# Reworking an antibody against an ImmA/IrrE family metallo-endopeptidase

The starting design was an antibody Fv set against the strands and loops of an ImmA/IrrE family metallo-endopeptidase from Bacillaceae. All structures here were computed, and each binding change is a model's prediction rather than a measurement.

Target: MIPKQVKVAGLNYVVEEKPYVGINNNKNFLGACDYDQTTIEILENISDERKEEVFVHELTHAIFEAAGYDEQDEEMINRLGKVLNQVLKDNPNMLSERKSPPELETGGETVKAIQKSLLEAERKEARIKGMR

Starting design: VH: DVQLQESGPSLVKPSQTLSLTCSVTGDSVSSSPWSWIRKFPGNRLEYMGFVTPRGKVYYNPSLKSRISITRDTSKNQYYLDLNSVTTEDTATYYCANLVRDYWGQGTLVTVSA VL: DIVLTQSPATLSVTPGNSVSLSCRASQSISFDLHWYQQKSHESPRLLIKYAYQLESGIPSRFSGSGSGTDFTLSINSVETEDFGMYFCQQKKSWPFTFGGGTKLEIK

Here is the predicted structure of the unmutated complex.
């Protein structure tokens, strides 16, 4: 399942499923990333697995934008997004929030809470502002 | 929890500048787009403008060069300046994040002599 | 600017009855039509986005339909807490604009 929101380098992105996704009057996109509105858009009438691929693709755009890349190669984003999606699915908790199994604090140690945050699934497709 | 609070004068004289502050808690003014919206007597709403995370500002063309939206990230505030006001600028002014549906409580600003 | 025309301006209804509110756009906005509710002395609240997607926490008696230029907000079996103002908003193109509103009041 894709998340409803994701933080990217301090930016609060909202994830929206839409009946259509269009960029610069073009349509027939599966997703888009709007940097000005901090919104990741995903076409709603596609499979959940496809939505996850689309999500990671648009998330990759948001990451590159946050890292300062004004120009982004759509083919590179697509390839990176596919592999990143697979990495995240194969490793669902590799960077979980700081927590450990419940354990008694010994000699000043603290009991840590178990974290169950699920990392977002990912996807591909053009970003807002006319990835061409 | 994100909260927005408008502050500023409730009465402004014609030809003066209307200046409002939005104080944001629970989120950063640099992490989302932030907006100013006003509601006139008679319940008409107008989207005045918004500032993006990178500091780009979009203004409603109906306000032309009268409007300025700025922010101060160190205070976690953003601001509205509306120049050369007339009685037609009397309205309830809201700060808001419409992407995430957060609104301030609104502040009534009356423009009268 | 895209003009949104809401009708009727005022709608009087007895609680328990169903109503429909209209919003018409001056040009096609596809599904980029969003509905807000504003009760007296409150800030607006998003009810429906993209013409038909009900926001979390909004009662299922609210529903939306339409695309292009004609949109409808429906309230099935109006409750007393539903009285207030209803605004449509388009986010297809800047400047984003609101309709003139429909006041829902007790008959």
């Amino acid at each position: 399942m894709i998340p409803k929101q994701v933080k990217v380098a301090g930016l609060n992105y909202v994830v929206e499923e839409k009946p259509y996704v269009g960029i610069n009057n073009n349509k027939n996109f599966l997703g888009a990333c709007d940097y000005d509105q901090t919104t990741i858009e995903i076409l709603e009438n596609i499979s959940d697995e496809r939505k996850e691929e689309v999500f990671v693709h648009e998330l990759t755009h948001a990451i590159f934008e946050a890292a300062g890349y004004d120009e982004q190669d759509e083919e590179m984003i697509n390839r990176l997004g596919k592999v990143l999606n697979q990495v995240l699915k194969d490793n669902p908790n590799m960077l979980s929030e700081r927590k450990s199994p419940p354990e008694l604090e010994t000699g000043g140690e603290t009991v840590k809470a178990i974290q169950k945050s699920l990392l977002e699934a990912e996807r591909k497709e053009a970003r807002i502002k006319g990835m061409r | 929890d994100v909260q927005l609070q408008e502050s500023g004068p409730s009465l402004v004289k014609p030809s003066q500048t209307l200046s409002l502050t939005c104080s944001v808690t629970g989120d950063s003014v640099s992490s989302s787009p932030w907006s100013w919206i006003r509601k006139f007597p008679g319940n008409r709403l107008e989207y005045m403008g918004f500032v993006t995370p990178r500091g780009k500002v979009y203004y409603n063309p109906s306000l032309k060069s009268r409007i300025s939206i700025t922010r101060d990230t160190s205070k976690n505030q953003y601001y509205l300046d509306l120049n050369s006001v007339t009685t037609e600028d009397t309205a309830t002014y809201y700060c808001a994040n419409l992407v995430r549906d957060y609104w301030g409580q609104g502040t009534l600003v009356t423009v009268s002599a | 600017d895209i003009v949104l025309t809401q009708s009727p301006a005022t709608l009087s209804v007895t609680p328990g009855n169903s109503v429909s509110l209209s919003c018409r756009a001056s040009q096609s906005i596809s599904f980029d039509l969003h509905w807000y509710q504003q009760k007296s002395h409150e800030s607006p609240r998003l009810l429906i986005k993209y013409a038909y997607q009900l926001e979390s926490g909004i009662p299922s008696r609210f529903s939306g339909s339409g695309s292009g230029t004609d949109f409808t907000l429906s309230i099935n079996s109006v409750e007393t807490e539903d009285f207030g103002m209803y605004f449509c908003q388009q986010k297809k193109s800047w400047p984003f604009t609101f309709g003139g509103g429909t006041k829902l009041e007790i008959k």

Numbering runs sequentially along each chain; binder residues are labelled heavy or light, and the rest are the target's.

Heavy CDR-H1 hydrogen-bonded to Asn12 and rested on Gln37 and Thr38. CDR-H2 covered Leu11 and Asp36, with heavy Arg54 forming salt bridges to Glu65 and Asp70, while CDR-H3 lay against Val14. The light chain's first two loops met the stretch from Glu16 to Tyr20, along with Glu44. Each variant was compared with the best design so far, the parent.

1. Four heavy replacements, Ser32 to Gln, Thr52 to Asn, Val57 to Pro and Val99 to Lys, were together expected to help. Heavy Lys99 traded valine's packing on Val14 and Gln37 for contact with Thr39 and a salt bridge to Glu16. Heavy Asn52 added a hydrogen bond to Asp36, heavy Gln32 settled against Asn12, and heavy Pro57 stayed clear of the target. The new polar pairings may explain the gain, though no replacement was tested alone. This became the parent.

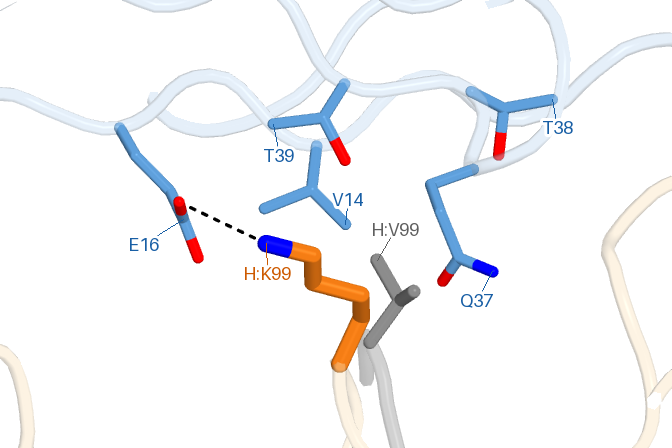
Heavy Val99 to Lys near Val14, Glu16, Gln37 and Thr39, with the old side chain gray, the new one orange and target residues blue. Only one of the repeated predictions is pictured each time, with dashes for its possible hydrogen bonds; the text counts only contacts that most of the models share.

2. Heavy Arg100 to Leu, in CDR-H3, was expected to hurt badly. In the parent, the arginine lay on Val14 and hydrogen-bonded to Gln5; with leucine, the model could not place the antibody reliably. Leucine is shorter and has no polar tip, which may account for the loss.

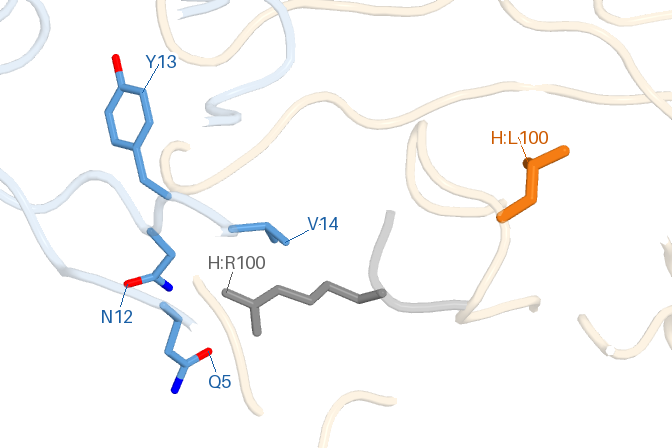
Heavy Arg100 to Leu, overlaid on the parent's pose, near Gln5 and Val14.

3. With heavy Asn52 to Lys, the expectation was a steep drop in binding. Lysine still packed on Asp36 and turned the hydrogen bond into a salt bridge, so the contacts alone do not explain it. Perhaps this spot suits a compact side chain more than a long, charged one.

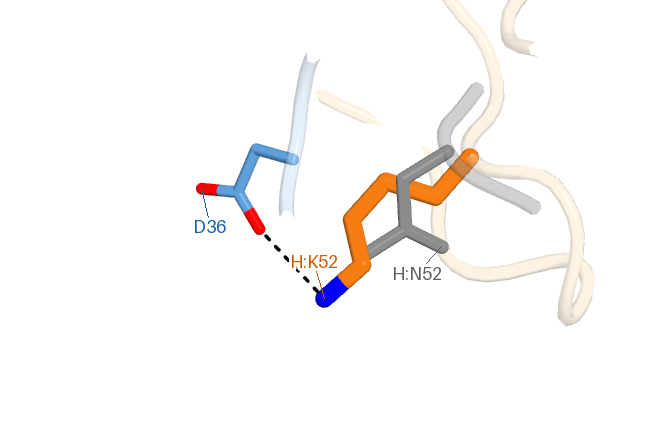
Heavy Asn52 to Lys beside Asp36.

4. Light Tyr50 to Gly and light Tyr52 to Arg were jointly expected to hurt a great deal. These CDR-L2 tyrosines had covered Pro19 and hydrogen-bonded to Glu16 and Glu44, respectively, and neither successor kept a lasting contact. Light Gln53 also let go of Glu44. Light Asp32 gained a salt bridge to Lys18, apparently too little compensation.

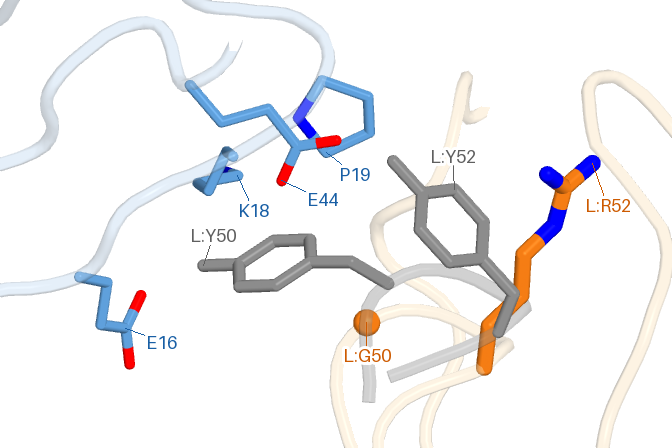
Light Tyr50 to Gly and Tyr52 to Arg near Glu16, Lys18, Pro19 and Glu44.

5. Combining heavy Arg100 to Pro with light Gln53 to Leu was expected to hurt severely, and left the binding position uncertain. Neither new side chain could supply the old hydrogen bonds: the arginine's to Gln5, or the glutamine's to Glu44 and the Glu17 backbone. Their shares of the loss could not be separated.

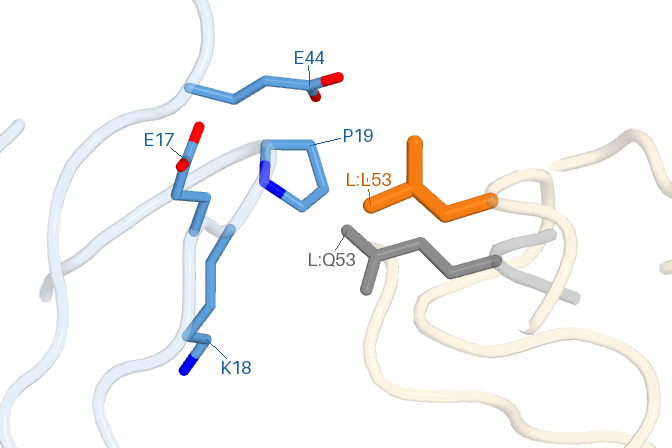
Light Gln53 to Leu near Glu17 and Glu44.

6. Heavy Pro33 to Gly, in CDR-H1, brought a large expected loss. The proline ring had sat on Gln37 and Thr38, whereas glycine made no stable contact. Heavy Phe50 stopped packing on Asp36, and heavy Asn52 shifted its hydrogen bond to that residue's backbone. Despite new contacts by heavy Arg54 and Lys99, the ring's bulk or rigidity seemed to be missed.

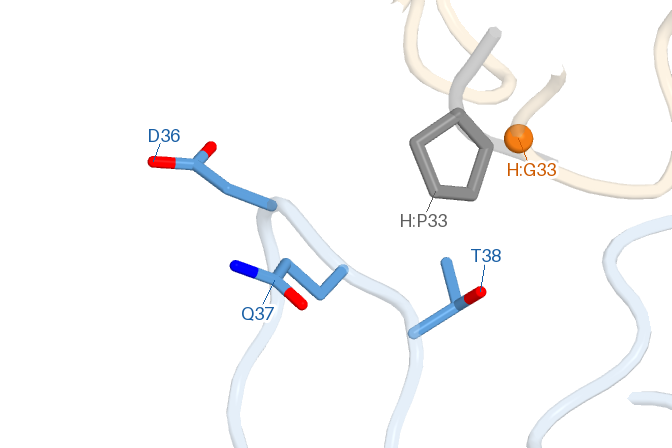
Heavy Pro33 to Gly near Asp36, Gln37 and Thr38.

7. Heavy Asn52 to Lys, now paired with heavy Arg100 to His, was expected to hurt sharply. Lysine again paired with Asp36, while histidine kept the Val14 packing but lost the bond to Gln5. The antibody shifted, shedding heavy-chain contacts with Asn12, Asp36 and Thr39. Since the lysine had been costly alone, histidine's own effect remained unclear.

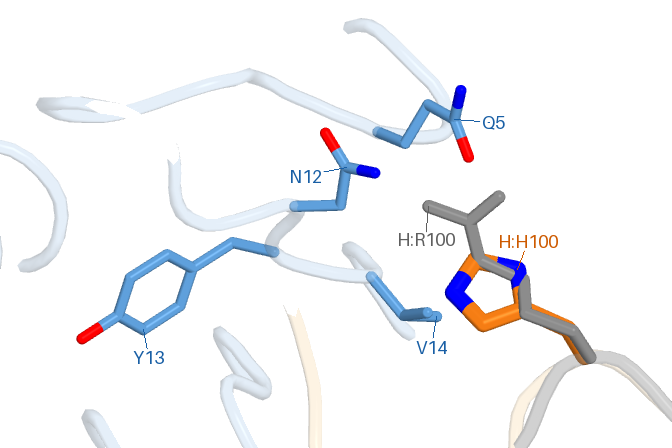
Heavy Arg100 to His near Gln5 and Val14.

8. Light Ser30 to Ile and light Phe96 to Trp were expected to help as a pair. Isoleucine kept serine's contact with Tyr20 but offered the ring more nonpolar surface. In CDR-L3, tryptophan reached Gln37, which the smaller phenylalanine had not steadily touched. Heavy Lys99 also packed on Glu16, while heavy Gln32 left Asn12. Either replacement could have driven the gain, and both passed into the new parent.

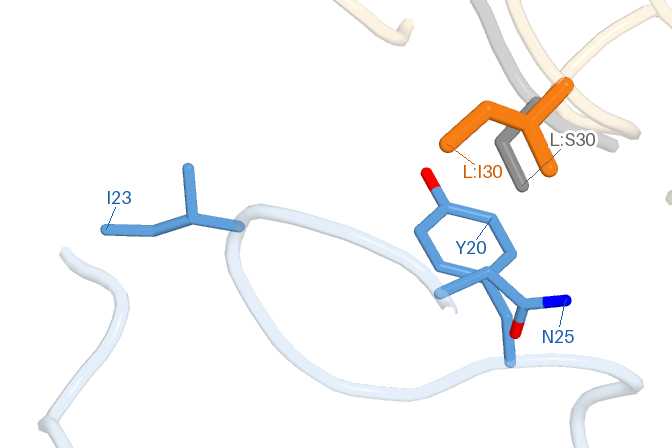
Light Ser30 to Ile near Tyr20, Ile23 and Asn25.

9. For heavy Phe50 to Leu with heavy Lys56 to Leu, binding was expected to suffer greatly. No dependable arrangement of the complex emerged. The phenylalanine had lain across Asp36 and Gln37, whereas the lysine had no regular partner. Losing the flat ring is a plausible cause, but it was not isolated.

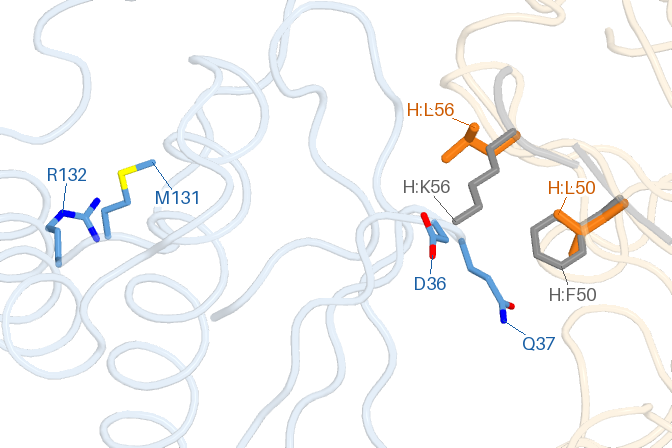
Heavy Phe50 to Leu and Lys56 to Leu, shown with Asp36 and Gln37.

10. Heavy Pro33 to Thr was expected to hurt considerably. Threonine only grazed Asp36 and Gln37, the antibody moved, and packing was lost between heavy Phe50 and Asp36 and between heavy Lys99 and Glu16. Together with the glycine result, this suggested that proline's particular shape mattered against Gln37 and Thr38.

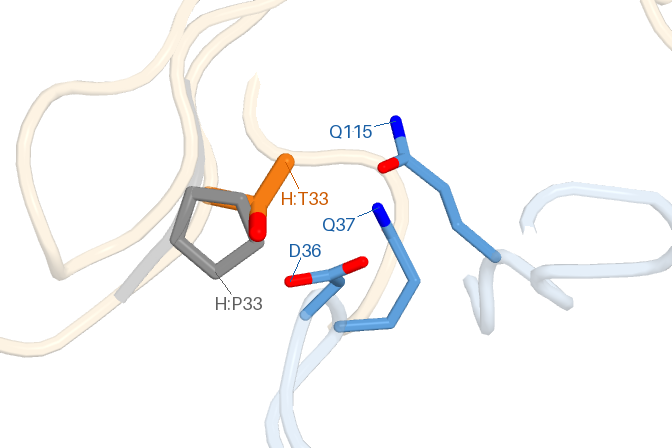
Heavy Pro33 to Thr near Asp36 and Gln37, with the parent overlaid on the variant's pose.

11. Heavy Lys56 to Ile and light Lys92 to Thr were expected to do major harm, and the model settled on no trustworthy placement. The heavy lysine had made no persistent contact, and the light one merely brushed Tyr20 and Ile23, so the contacts offer little explanation. Removing two positive charges near an acidic surface might have contributed.

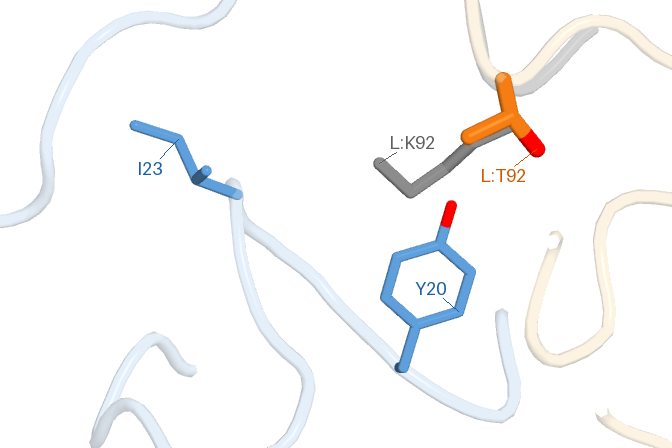
Light Lys92 to Thr, overlaid on the parent's pose, near Tyr20 and Ile23.

12. Light Lys91 to Val, in CDR-L3, was expected to help. Neither side chain held a contact with the target, so the effect was presumably indirect. Light Lys49, a framework residue, gained a salt bridge to Glu16, while heavy Lys99 stopped packing on that glutamate but kept its own salt bridge. This variant became the parent.

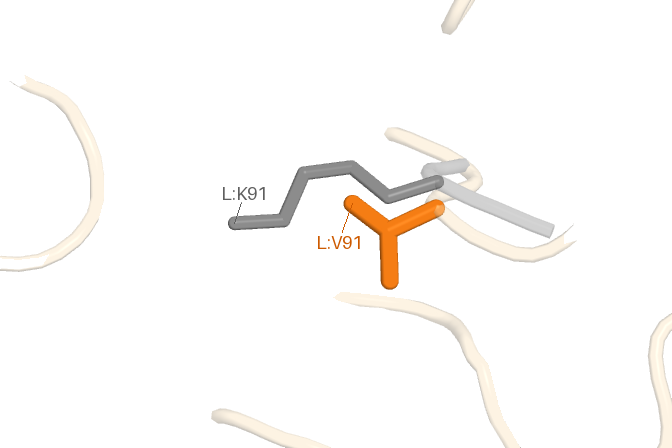
Light Lys91 to Val, with no target residue close enough to be drawn.

13. A marked weakening was expected from heavy Pro33 to Asn with heavy Lys99 to Ile. The complex could not be modelled with confidence. The pair removed both the ring on Gln37 and Thr38 and a charged partner for Glu16. The earlier proline replacements suggested that the first change might have been damaging enough alone.

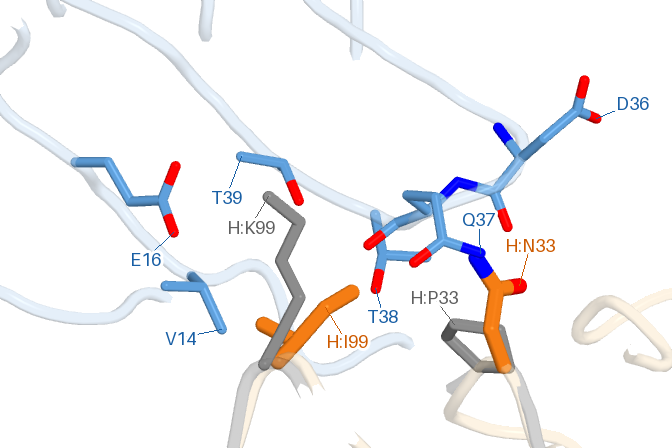
Heavy Pro33 to Asn and Lys99 to Ile, overlaid on the parent's pose, near Glu16, Gln37 and Thr38.

14. Light Phe31 to Met and light Asp32 to Trp, both in CDR-L1, were expected to hurt substantially. Methionine kept the contact with Pro19, while tryptophan exchanged the Lys18 salt bridge for packing on Lys18, Tyr20 and Ile23. The antibody changed position, and light Tyr52 came off Pro19. The added bulk or the lost charge may have outweighed the wider packing.

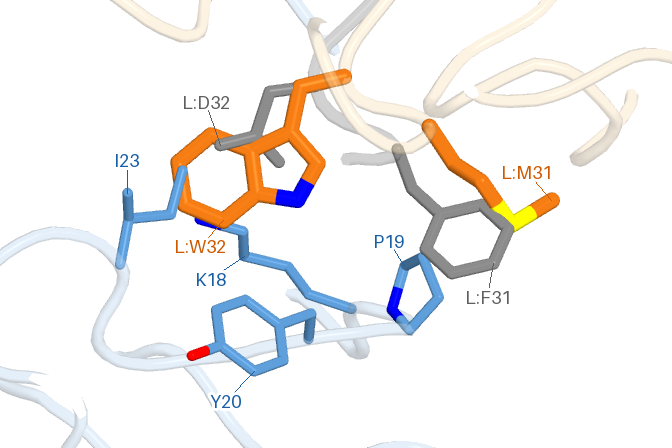
Light Phe31 to Met and Asp32 to Trp near Lys18, Pro19, Tyr20 and Ile23.

15. Light Asp32 to Glu was expected to make little difference. The longer acid kept the salt bridge to Lys18, suggesting some latitude in length when the charge was preserved. The parent retained its aspartate.

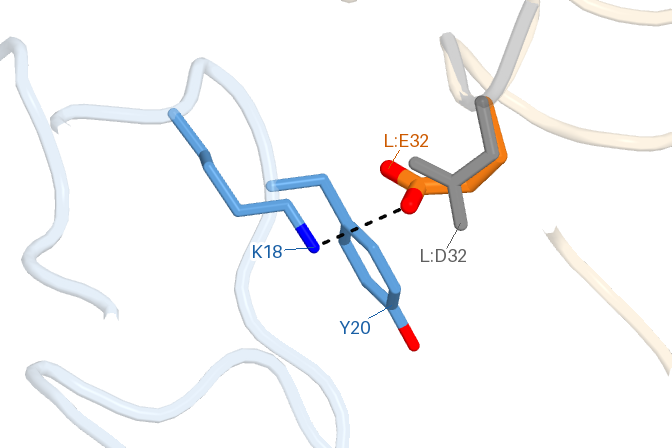
Light Asp32 to Glu near Lys18 and Tyr20.

16. Heavy Asn52 to Ile with light Tyr50 to Glu was expected to hurt badly, with no convincing fit to the target. Isoleucine could not reproduce the side-chain hydrogen bond to Asp36. Glutamate removed the ring lying on Glu16, Lys18 and Pro19, and may have repelled Glu16. Either change could have been responsible.

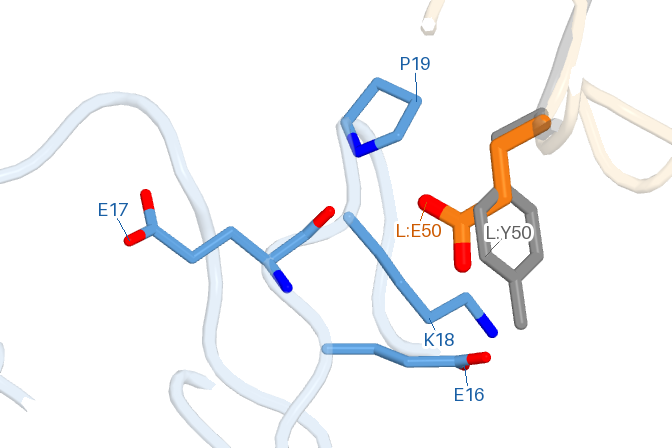
Light Tyr50 to Glu, overlaid on the parent's pose, near Glu16, Lys18 and Pro19.

The best design overall was variant 12, carrying heavy Gln32, Asn52, Pro57 and Lys99 with light Ile30, Val91 and Trp96. It was predicted to bind far better than the start, through a confidently modelled interface.

Final design: VH: DVQLQESGPSLVKPSQTLSLTCSVTGDSVSSQPWSWIRKFPGNRLEYMGFVNPRGKPYYNPSLKSRISITRDTSKNQYYLDLNSVTTEDTATYYCANLKRDYWGQGTLVTVSA VL: DIVLTQSPATLSVTPGNSVSLSCRASQSIIFDLHWYQQKSHESPRLLIKYAYQLESGIPSRFSGSGSGTDFTLSINSVETEDFGMYFCQQVKSWPWTFGGGTKLEIK

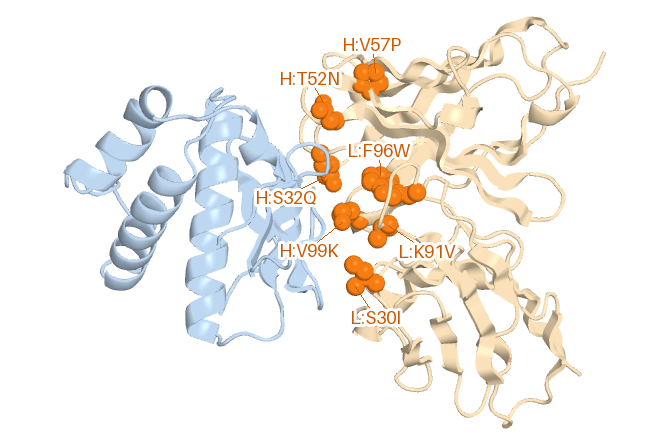
The final complex, with the target pale blue, the binder pale orange and side chains that differ from the start as orange spheres.

For this target, the predictions favor a snug fit around the Asp36 to Thr38 segment: proline at heavy 33, a compact hydrogen-bonding residue at heavy 52, and probably aromatics at heavy 50 and light 96. They also favor arginine at heavy 100, spanning Val14 and Gln5.

The favored designs matched charges, with heavy Lys99 and light Lys49 facing Glu16, heavy Arg54 facing Glu65 and Asp70, and either acid at light 32 facing Lys18. Light Tyr50, Tyr52 and Gln53 supplied packing and hydrogen bonds around Glu16, Pro19 and Glu44, while light Ile30 covered Tyr20. Support for most of these came from grouped replacements or modelled contacts alone. Away from the contacts, valine was preferred to lysine at light 91.

The clearest things to avoid are replacing heavy Pro33, lysine at heavy 52 and leucine at heavy 100. More tentatively, the predictions argue against removing the CDR-L2 tyrosines, putting a bulky residue at light 32, or making heavy 56 hydrophobic.